# Tuning a minibinder against a DUF6966 protein

The target is a DUF6966 domain-containing protein from Pseudomonadota.

Target sequence: MNLKDIDLTLKRMIELLRGVGGGRVVGWAAALEGVREDFHSDPKYASSKLVSMYGGMGSLSDLVLYSGGQALVVENNEFDMLRSRLYKLVKS

Starting minibinder: MKIRIKGNTAEIAADENSRYPIRVIFLEDGTVAVKLIDEENGKSDLVYTGTSLESLVENPEIVIKAAEEYGFDNVADDVKKFLEELKKKLQ

The two are predicted to dock like this:
Amino acid sequence: MNLKDIDLTLKRMIELLRGVGGGRVVGWAAALEGVREDFHSDPKYASSKLVSMYGGMGSLSDLVLYSGGQALVVENNEFDMLRSRLYKLVKS
Amino acid sequence: MKIRIKGNTAEIAADENSRYPIRVIFLEDGTVAVKLIDEENGKSDLVYTGTSLESLVENPEIVIKAAEEYGFDNVADDVKKFLEELKKKLQ
Repeated sequence: MNLKDIDLTLKRMIELLRGVGGGRVVGWAAALEGVREDFHSDPKYASSKLVSMYGGMGSLSDLVLYSGGQALVVENNEFDMLRSRLYKLVKS
Repeated sequence: MKIRIKGNTAEIAADENSRYPIRVIFLEDGTVAVKLIDEENGKSDLVYTGTSLESLVENPEIVIKAAEEYGFDNVADDVKKFLEELKKKLQ
């Protein structure tokens, strides 16, 4: 498990969420920040916690970045790529 | 085909074990998003946004085409039924 790549990927995802703003994405940004901190102390626990965030309806997989009633295409494309990359990094 | 609703998300899948569910996500301002999910790889792709569920019901071809690209054959009627049922549940 590459902890440096995991940390950098989480960092960028959090930056994207905070750049978009709003109540829904702030909650997800905080949750990811908590996971990022957990990777420093207990990587196996943090990985398990993170993987559980991908599952099912209402999960990280359902997150859509939008502002003013419009999806942010560039931001969604980058976030979707980072989300997939993060999953591969922790499941490898 | 199975239909599930939880919170602001509805899902259609071949069955409850499907790797490739299609999700309709309701945003706070009434905007509707459609995502294609690959559960095994942690992927989700945003394929549609619209101003309302009604616009999606009137233009189901986008969801049908996405379902066909993910391997759901002969699903046009099932997708239309799903969208109509979802509209009824959210009234």

All structures and outcomes here are computed predictions, and none has been confirmed by experiment.

## 1. E11S+Y20Q+D73E

E11S+Y20Q+D73E is predicted to improve binding and becomes the incumbent. On the binder's second strand, Ser11 lies against target Met57 as the glutamate did, while loop positions 20 and 73 make no lasting target contact before or after. Binder Arg4 eases off Met57, and binder Arg23 no longer rests against target Gly56. Removing a charge beside the greasy methionine may help, but the three changes cannot be separated.

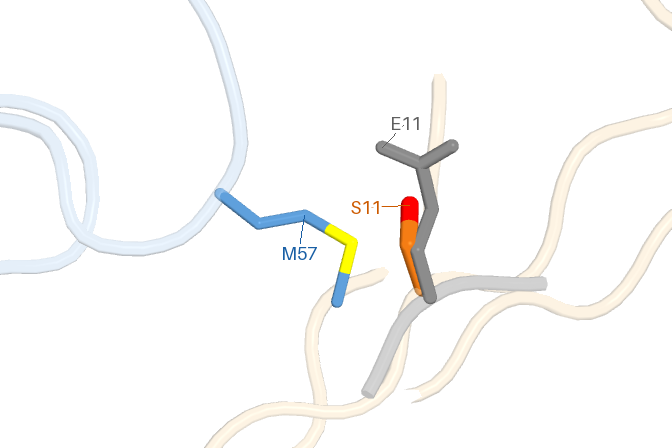
E11S beside target Met57, with the old side chain in gray, the new one in orange and the target residue in blue. Dashes in these pictures mark polar contacts in a single prediction; only those that persist from model to model count as bonds in the text.

## 2. R23I

R23I is predicted to impair binding, so the incumbent stands. From the third strand, binder Arg23 forms a salt bridge with target Asp62, hydrogen-bonds to the Gly56 backbone and lies along Met57. Isoleucine keeps none of this. Binder Ile25 also loses Asp62, and binder Leu27 and Ala33 lose target Val64. Contacts gained elsewhere apparently cannot replace the arginine's reach and charge.

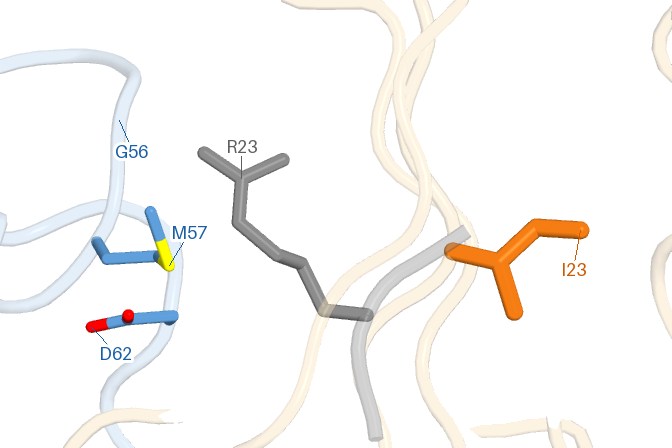
R23I with target Gly56, Met57 and Asp62.

## 3. R4H+L46V

The pair R4H+L46V is predicted to impair binding and is dropped. On the binder's first strand, His4 settles against target Met57, which the arginine only grazed. On its fifth, Val46 meets target Val64 but gives up the leucine's contact with Asn76 and backbone hydrogen bond to Asp80. Binder Ser44 also lets go of target Ser61, so a loosened fifth strand is a plausible cause.

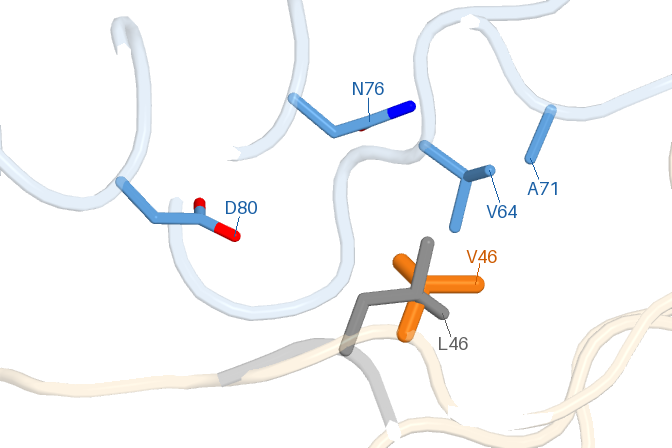
L46V among target Val64, Ala71, Asn76 and Asp80.

## 4. T9I

On its own, T9I is predicted to improve binding, and it is carried forward. Thr9, on the binder's second strand, already touched target Met57. Isoleucine keeps that contact and extends to Asp62, while binder Lys6 gains a hydrogen bond to the Met57 backbone. A somewhat larger, fully nonpolar side chain probably suits the methionine better, and it retains the beta branching that strands favor.

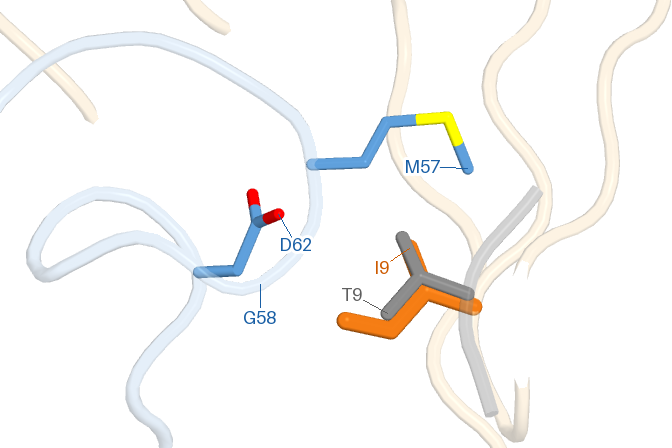
T9I next to target Met57, Gly58 and Asp62.

## 5. R4Y+G42N

Combining R4Y+G42N is predicted to impair binding, and neither change is kept. Binder Tyr4 contacts target Met57, as Arg4 does in the incumbent. On the fifth strand, Gly42 only skirted the target, whereas Asn42 leans on target Tyr87 and makes a backbone hydrogen bond to Ser84. Binder Ser44 gains a hydrogen bond to target Asp80 but sits less snugly on Ser61, and binder Leu46 loses its backbone bond to Asp80. The new contacts may come at the cost of the strand's seating.

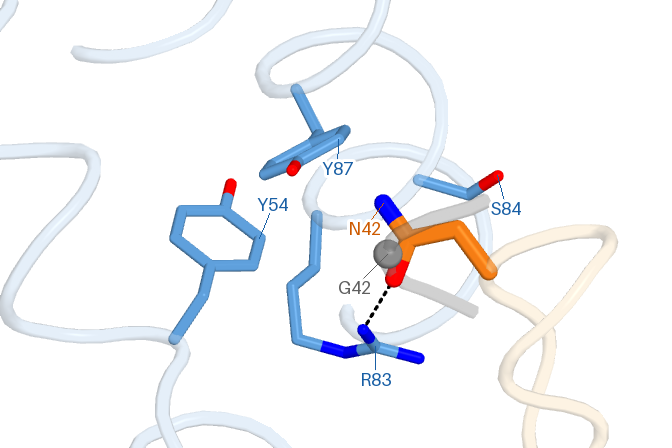
G42N facing target Tyr54, Arg83, Ser84 and Tyr87.

## 6. I9Y+G42L

I9Y+G42L is predicted to impair binding, leaving the incumbent in place. Binder Tyr9 adds target Gly58 to the isoleucine's contacts, and binder Leu42 reaches target Tyr87 with a backbone hydrogen bond to Arg83. However, the hydrogen bonds from binder Lys6 to target Met57 and from binder Leu46 to target Asp80 disappear. Either larger residue could be crowding the interface; touching more of the target does not guarantee a better fit.

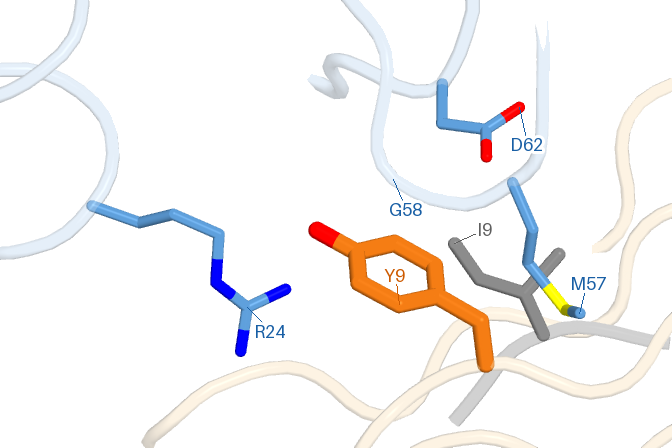
I9Y with target Arg24, Met57, Gly58 and Asp62.

## 7. D45T+T49F

D45T+T49F is predicted to improve binding and takes over as the incumbent. Both changes sit on the binder's fifth strand. Where Thr49 reached only target Ala71, Phe49 spreads across Val64, Tyr66, Gly69, Gln70 and Ala71. Binder Thr45 removes a negative charge from beside target Asp80. Binder Ile37 also gains target Ser61, and binder Leu46 gains Val64. Burying the ring and relieving the repulsion are both reasonable explanations, though neither is tested alone.

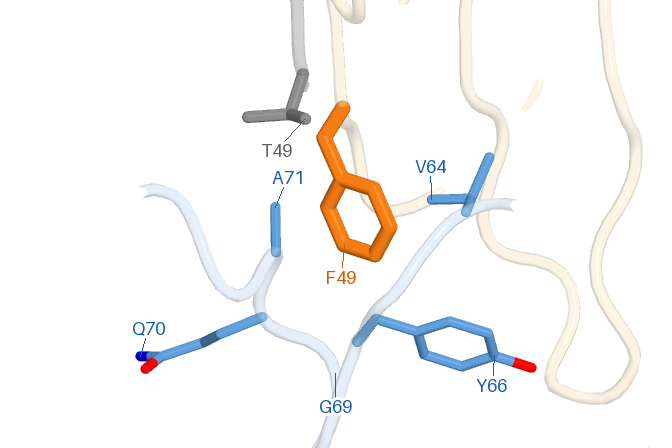
T49F against target Val64, Tyr66, Gly69, Gln70 and Ala71.

## 8. A10S+F49W

With A10S+F49W, binding is predicted to be strongly impaired, and the variant is discarded. Binder position 10, on the second strand, only brushes target Met57 as either residue. Binder Trp49 keeps target Gly69, Gln70 and Ala71 but loses Val64 and Tyr66, and binder Leu46 comes off Val64 too. The likelier culprit is the indole, which may be too large to sit where the phenyl ring does.

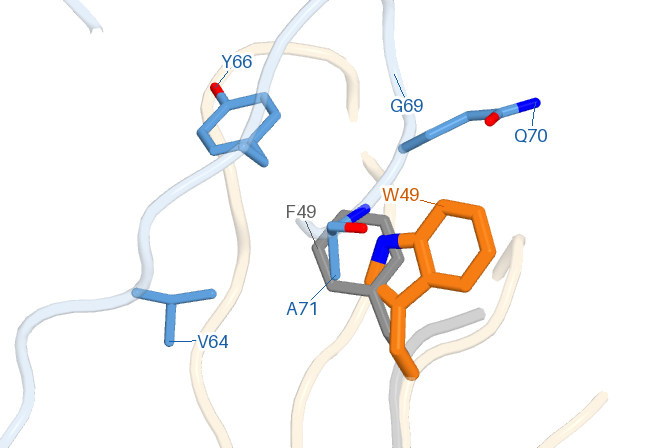
F49W with target Val64, Tyr66, Gly69, Gln70 and Ala71.

## 9. R23Q+S44D

R23Q+S44D is predicted to impair binding severely and is not kept. The binder cannot be placed reliably, so only the old contacts offer clues. Binder Arg23 paired with target Asp62, and binder Ser44 hydrogen-bonded to target Arg83 and the Ser61 backbone. Glutamine cannot make the salt bridge, and an aspartate at 44, despite the nearby Arg83, might be repelled by target Asp62 and Asp80.

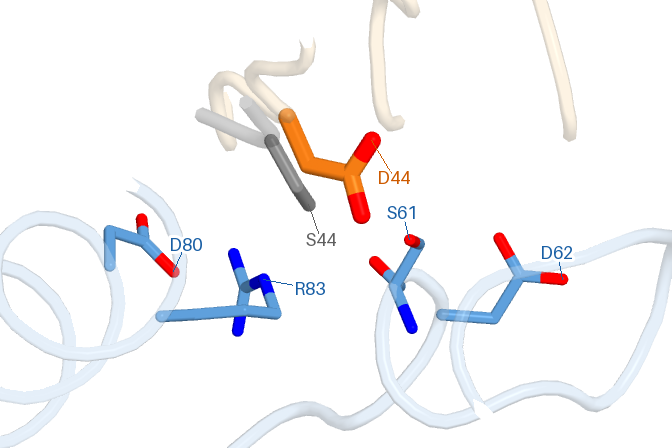
S44D laid onto the earlier design's pose, with target Ser61, Asp62, Asp80 and Arg83.

## 10. G42K+L46Q

Together, G42K+L46Q are predicted to impair binding sharply, so the incumbent stays. Binder Lys42 reaches target Tyr54 and Tyr87, but binder Gln46 only skims target Val64 and Asn76, where leucine sat firmly. Binder Phe49 loses Val64, binder Ile37 loses target Ser61, and binder Lys43 ends up near the like charge of target Lys88. A polar amide at 46 plausibly disrupts the nonpolar cluster around Val64, although Lys42 may share the blame.

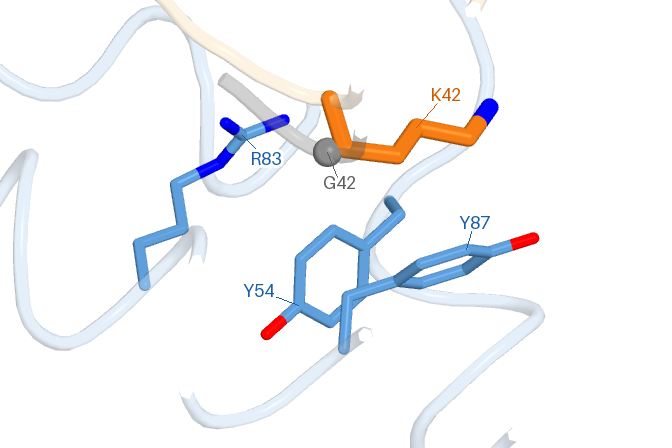
G42K near target Tyr54, Arg83 and Tyr87.

## 11. L27M

L27M is predicted to leave binding essentially unchanged, and leucine is retained. On the binder's third strand, Leu27 touches target Val64 and Tyr66. Methionine holds only Tyr66, while binder Thr31 gains a contact with target Gly69. The position seems to tolerate another nonpolar side chain of similar size.

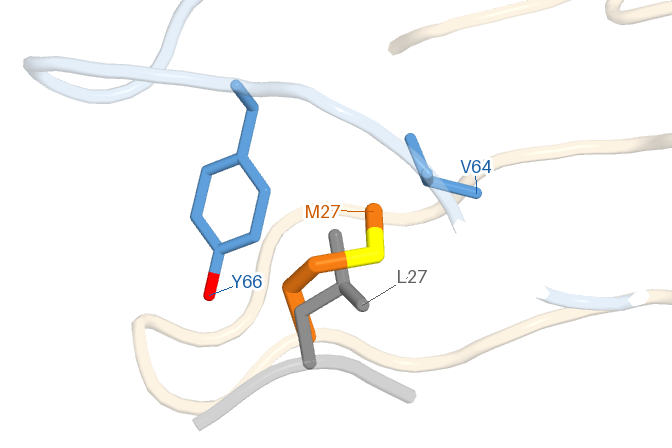
L27M beside target Val64 and Tyr66.

## 12. I25P+I37K

The variant I25P+I37K is predicted to impair binding greatly and is set aside. No trustworthy arrangement of the complex emerges. In the incumbent, Ile25 on the third strand rests against target Asp62, and Ile37 on the fourth against target Ser61. Proline removes a backbone hydrogen-bond donor and could distort the sheet, while lysine might bury a charge. Either could be enough.

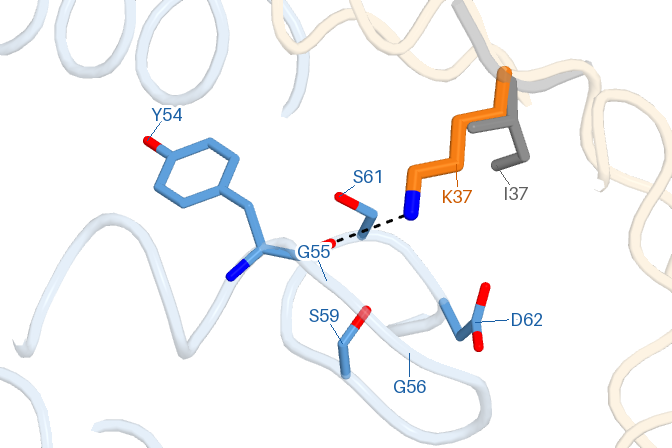
I37K with target Tyr54, Gly55, Gly56, Ser59, Ser61 and Asp62.

## 13. A10W+Y70R

A10W+Y70R is predicted to improve binding, and both changes join the incumbent. Binder Ala10 was only marginally near target Met57, and Trp10 has no persistent target contact. Nor does position 70, on the binder's second helix, as tyrosine or arginine. The contacts do not explain this gain.

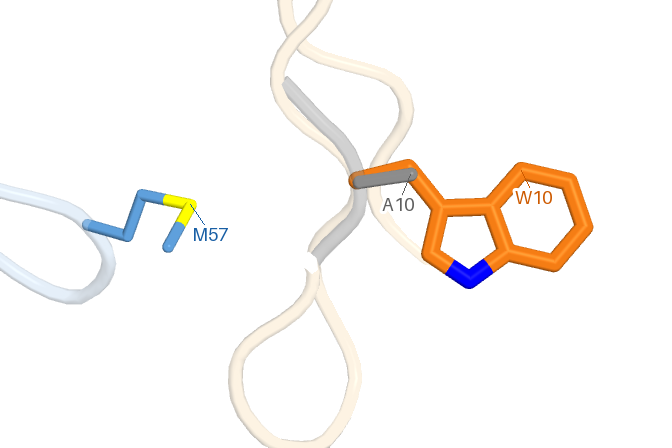
A10W shown with target Met57.

## 14. R23T+K43V+L46E

The triple change R23T+K43V+L46E is predicted to impair binding heavily and is abandoned. Its placement is too uncertain to read new contacts. Threonine cannot reproduce binder Arg23's salt bridge to target Asp62, and Glu46 puts an acid where binder Leu46 met target Val64 and Asn76, close to Asp80. Both look more costly than replacing binder Lys43, which hardly reached target Ser84.

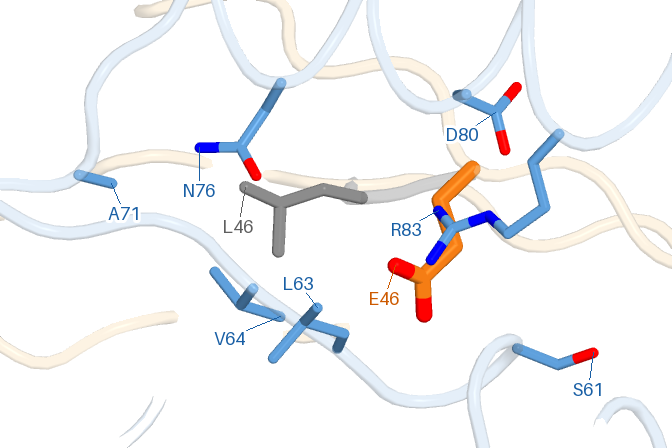
L46E amid target residues including Val64, Asn76 and Asp80.

## 15. T31S+K43R

T31S+K43R is predicted to improve binding, making this variant the incumbent. Ser31, on the binder's fourth strand, just brushes target Gly69, where the threonine had no stable contact. Arg43, on the fifth, stays as peripheral to target Ser84 as the lysine was. Binder Asp29 comes to rest against target Tyr66, so a small adjustment of its loop may contribute, but the changed side chains themselves explain little.

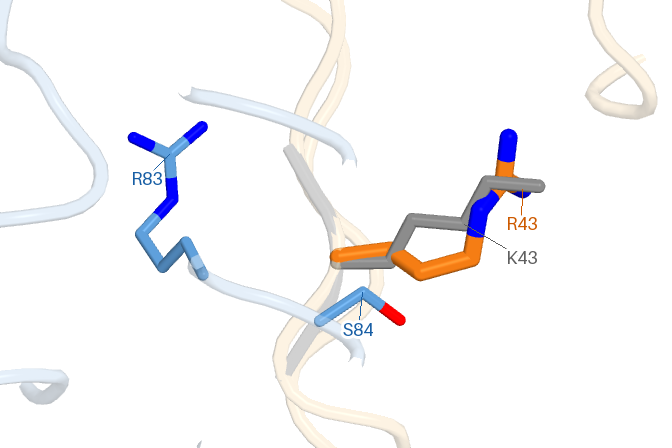
K43R near target Arg83 and Ser84.

## 16. K6W+R23H+D29W

Introducing K6W+R23H+D29W is predicted to impair binding, and the incumbent holds. Trp6, on the binder's first strand, adds target Gly58 to the lysine's Met57 contact. Binder His23 still touches Met57 and hydrogen-bonds to target Asp62, but lacks the salt bridge and the bond to Gly56. Binder Trp29 loses the aspartate's contact with target Tyr66. The result fits a need for arginine at 23, though either tryptophan could contribute.

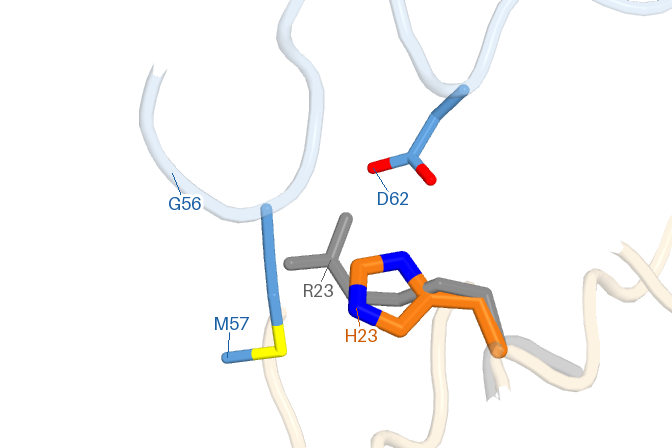
R23H with target Gly56, Met57 and Asp62.

## 17. E39Q+T45I

E39Q+T45I is predicted to impair binding and goes no further. Binder loop position 39 remains at the fringe of target Tyr87, and position 45 at the fringe of target Asp80. Binder Arg70 even gains a salt bridge with Asp80 and a hydrogen bond to target Asn77. These contacts give no clear reason for the setback.

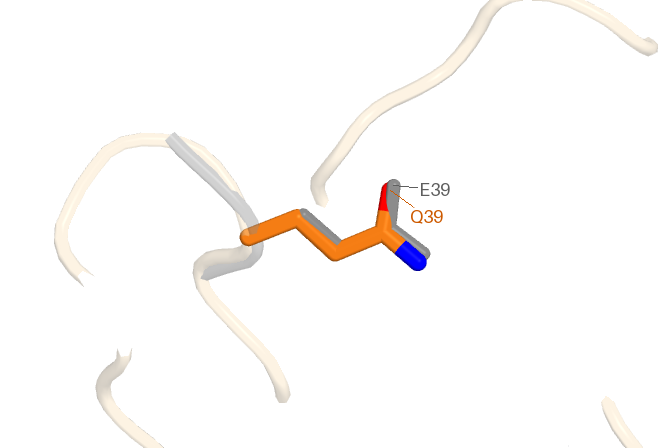
E39Q, with no target residue close enough to be drawn.

## 18. L27S

The single change L27S is predicted to impair binding, so leucine stays. Binder Ser27 hydrogen-bonds to target Tyr66 in place of the leucine's nonpolar contacts with Val64 and Tyr66. Binder Asp29 slips off Tyr66, and binder Phe49 off target Val64 and Gly69. Since methionine is tolerated here, nonpolar bulk probably matters more than an extra hydrogen bond.

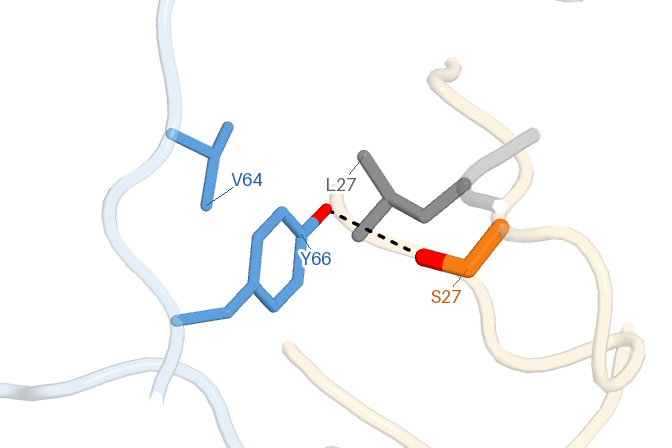
L27S beside target Val64 and Tyr66.

## 19. K6R+S44R

K6R+S44R is predicted to impair binding strongly and is rejected. Binder Arg6 touches target Met57 as the lysine did. Binder Arg44 presses against target Ser61 and Arg83, forfeiting the serine's hydrogen bonds to both and bringing positive charges together. Binder Lys35 also loses its close fit against target Asp62 and Val64. Crowding and repulsion at 44 are the likelier cause.

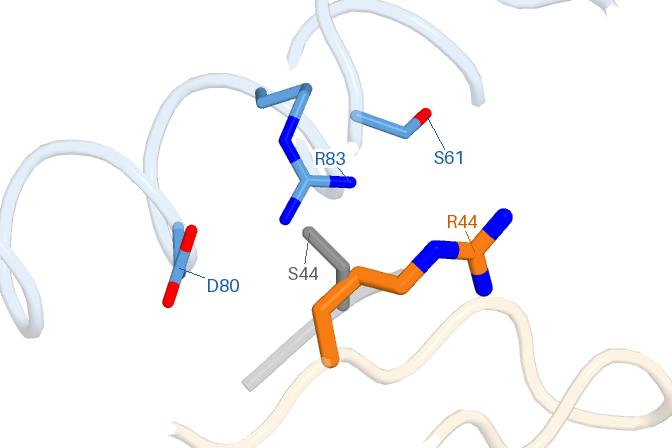
S44R among target Ser61, Asp80 and Arg83.

## What this target wants from a binder

The best design is variant 15, which carries T9I+A10W+E11S+Y20Q+T31S+K43R+D45T+T49F+Y70R+D73E. It is predicted to bind far better than the starting design, with a confidently modelled interface.

Final sequence: MKIRIKGNIWSIAADENSRQPIRVIFLEDGSVAVKLIDEENGRSTLVYFGTSLESLVENPEIVIKAAEERGFENVADDVKKFLEELKKKLQ

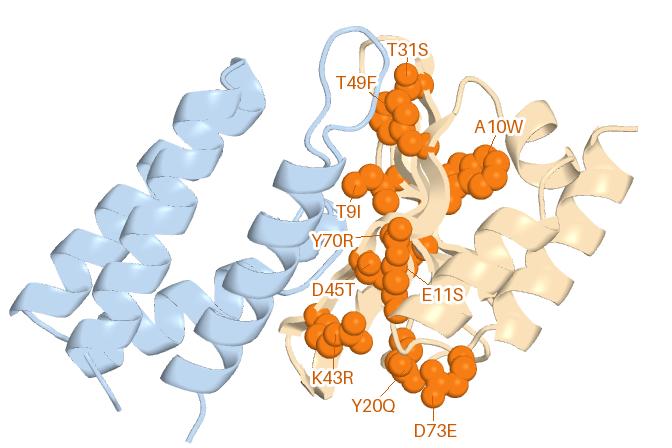
The whole final complex, with the target in pale blue, the binder in pale orange and side chains that differ from the start as orange spheres.

The predictions favor a sheet laid across the target's Gly56 to Ala71 stretch, with a precise polar center. Binder Arg23 supplies a long, positive partner for target Asp62, and every variant replacing it fares worse. Binder Ser44 offers a small hydroxyl to target Ser61 and Arg83; variants with either charge there do much worse, though each carries a second change. Binder Lys35 pairs with target Asp80 and bonds to the Ser61 and Leu63 backbones, but is never varied.

Around that center, the predictions favor nonpolar binder residues of the appropriate size: Ile9 on target Met57, leucine or methionine at 27 on target Tyr66, Leu46 on target Val64, and Phe49 across the target loop from Val64 to Ala71. Binder Ile25 and Ile37 complete the surface against target Asp62 and Ser61, and a neutral Thr45 avoids repelling target Asp80.

The predictions argue against serine at binder position 27 and, on the less direct evidence of combined changes, against polar residues at 46, larger rings at 9 or 49, proline at 25, lysine at 37 and replacing Gly42. Added contacts at the rim seldom pay when the central ones loosen.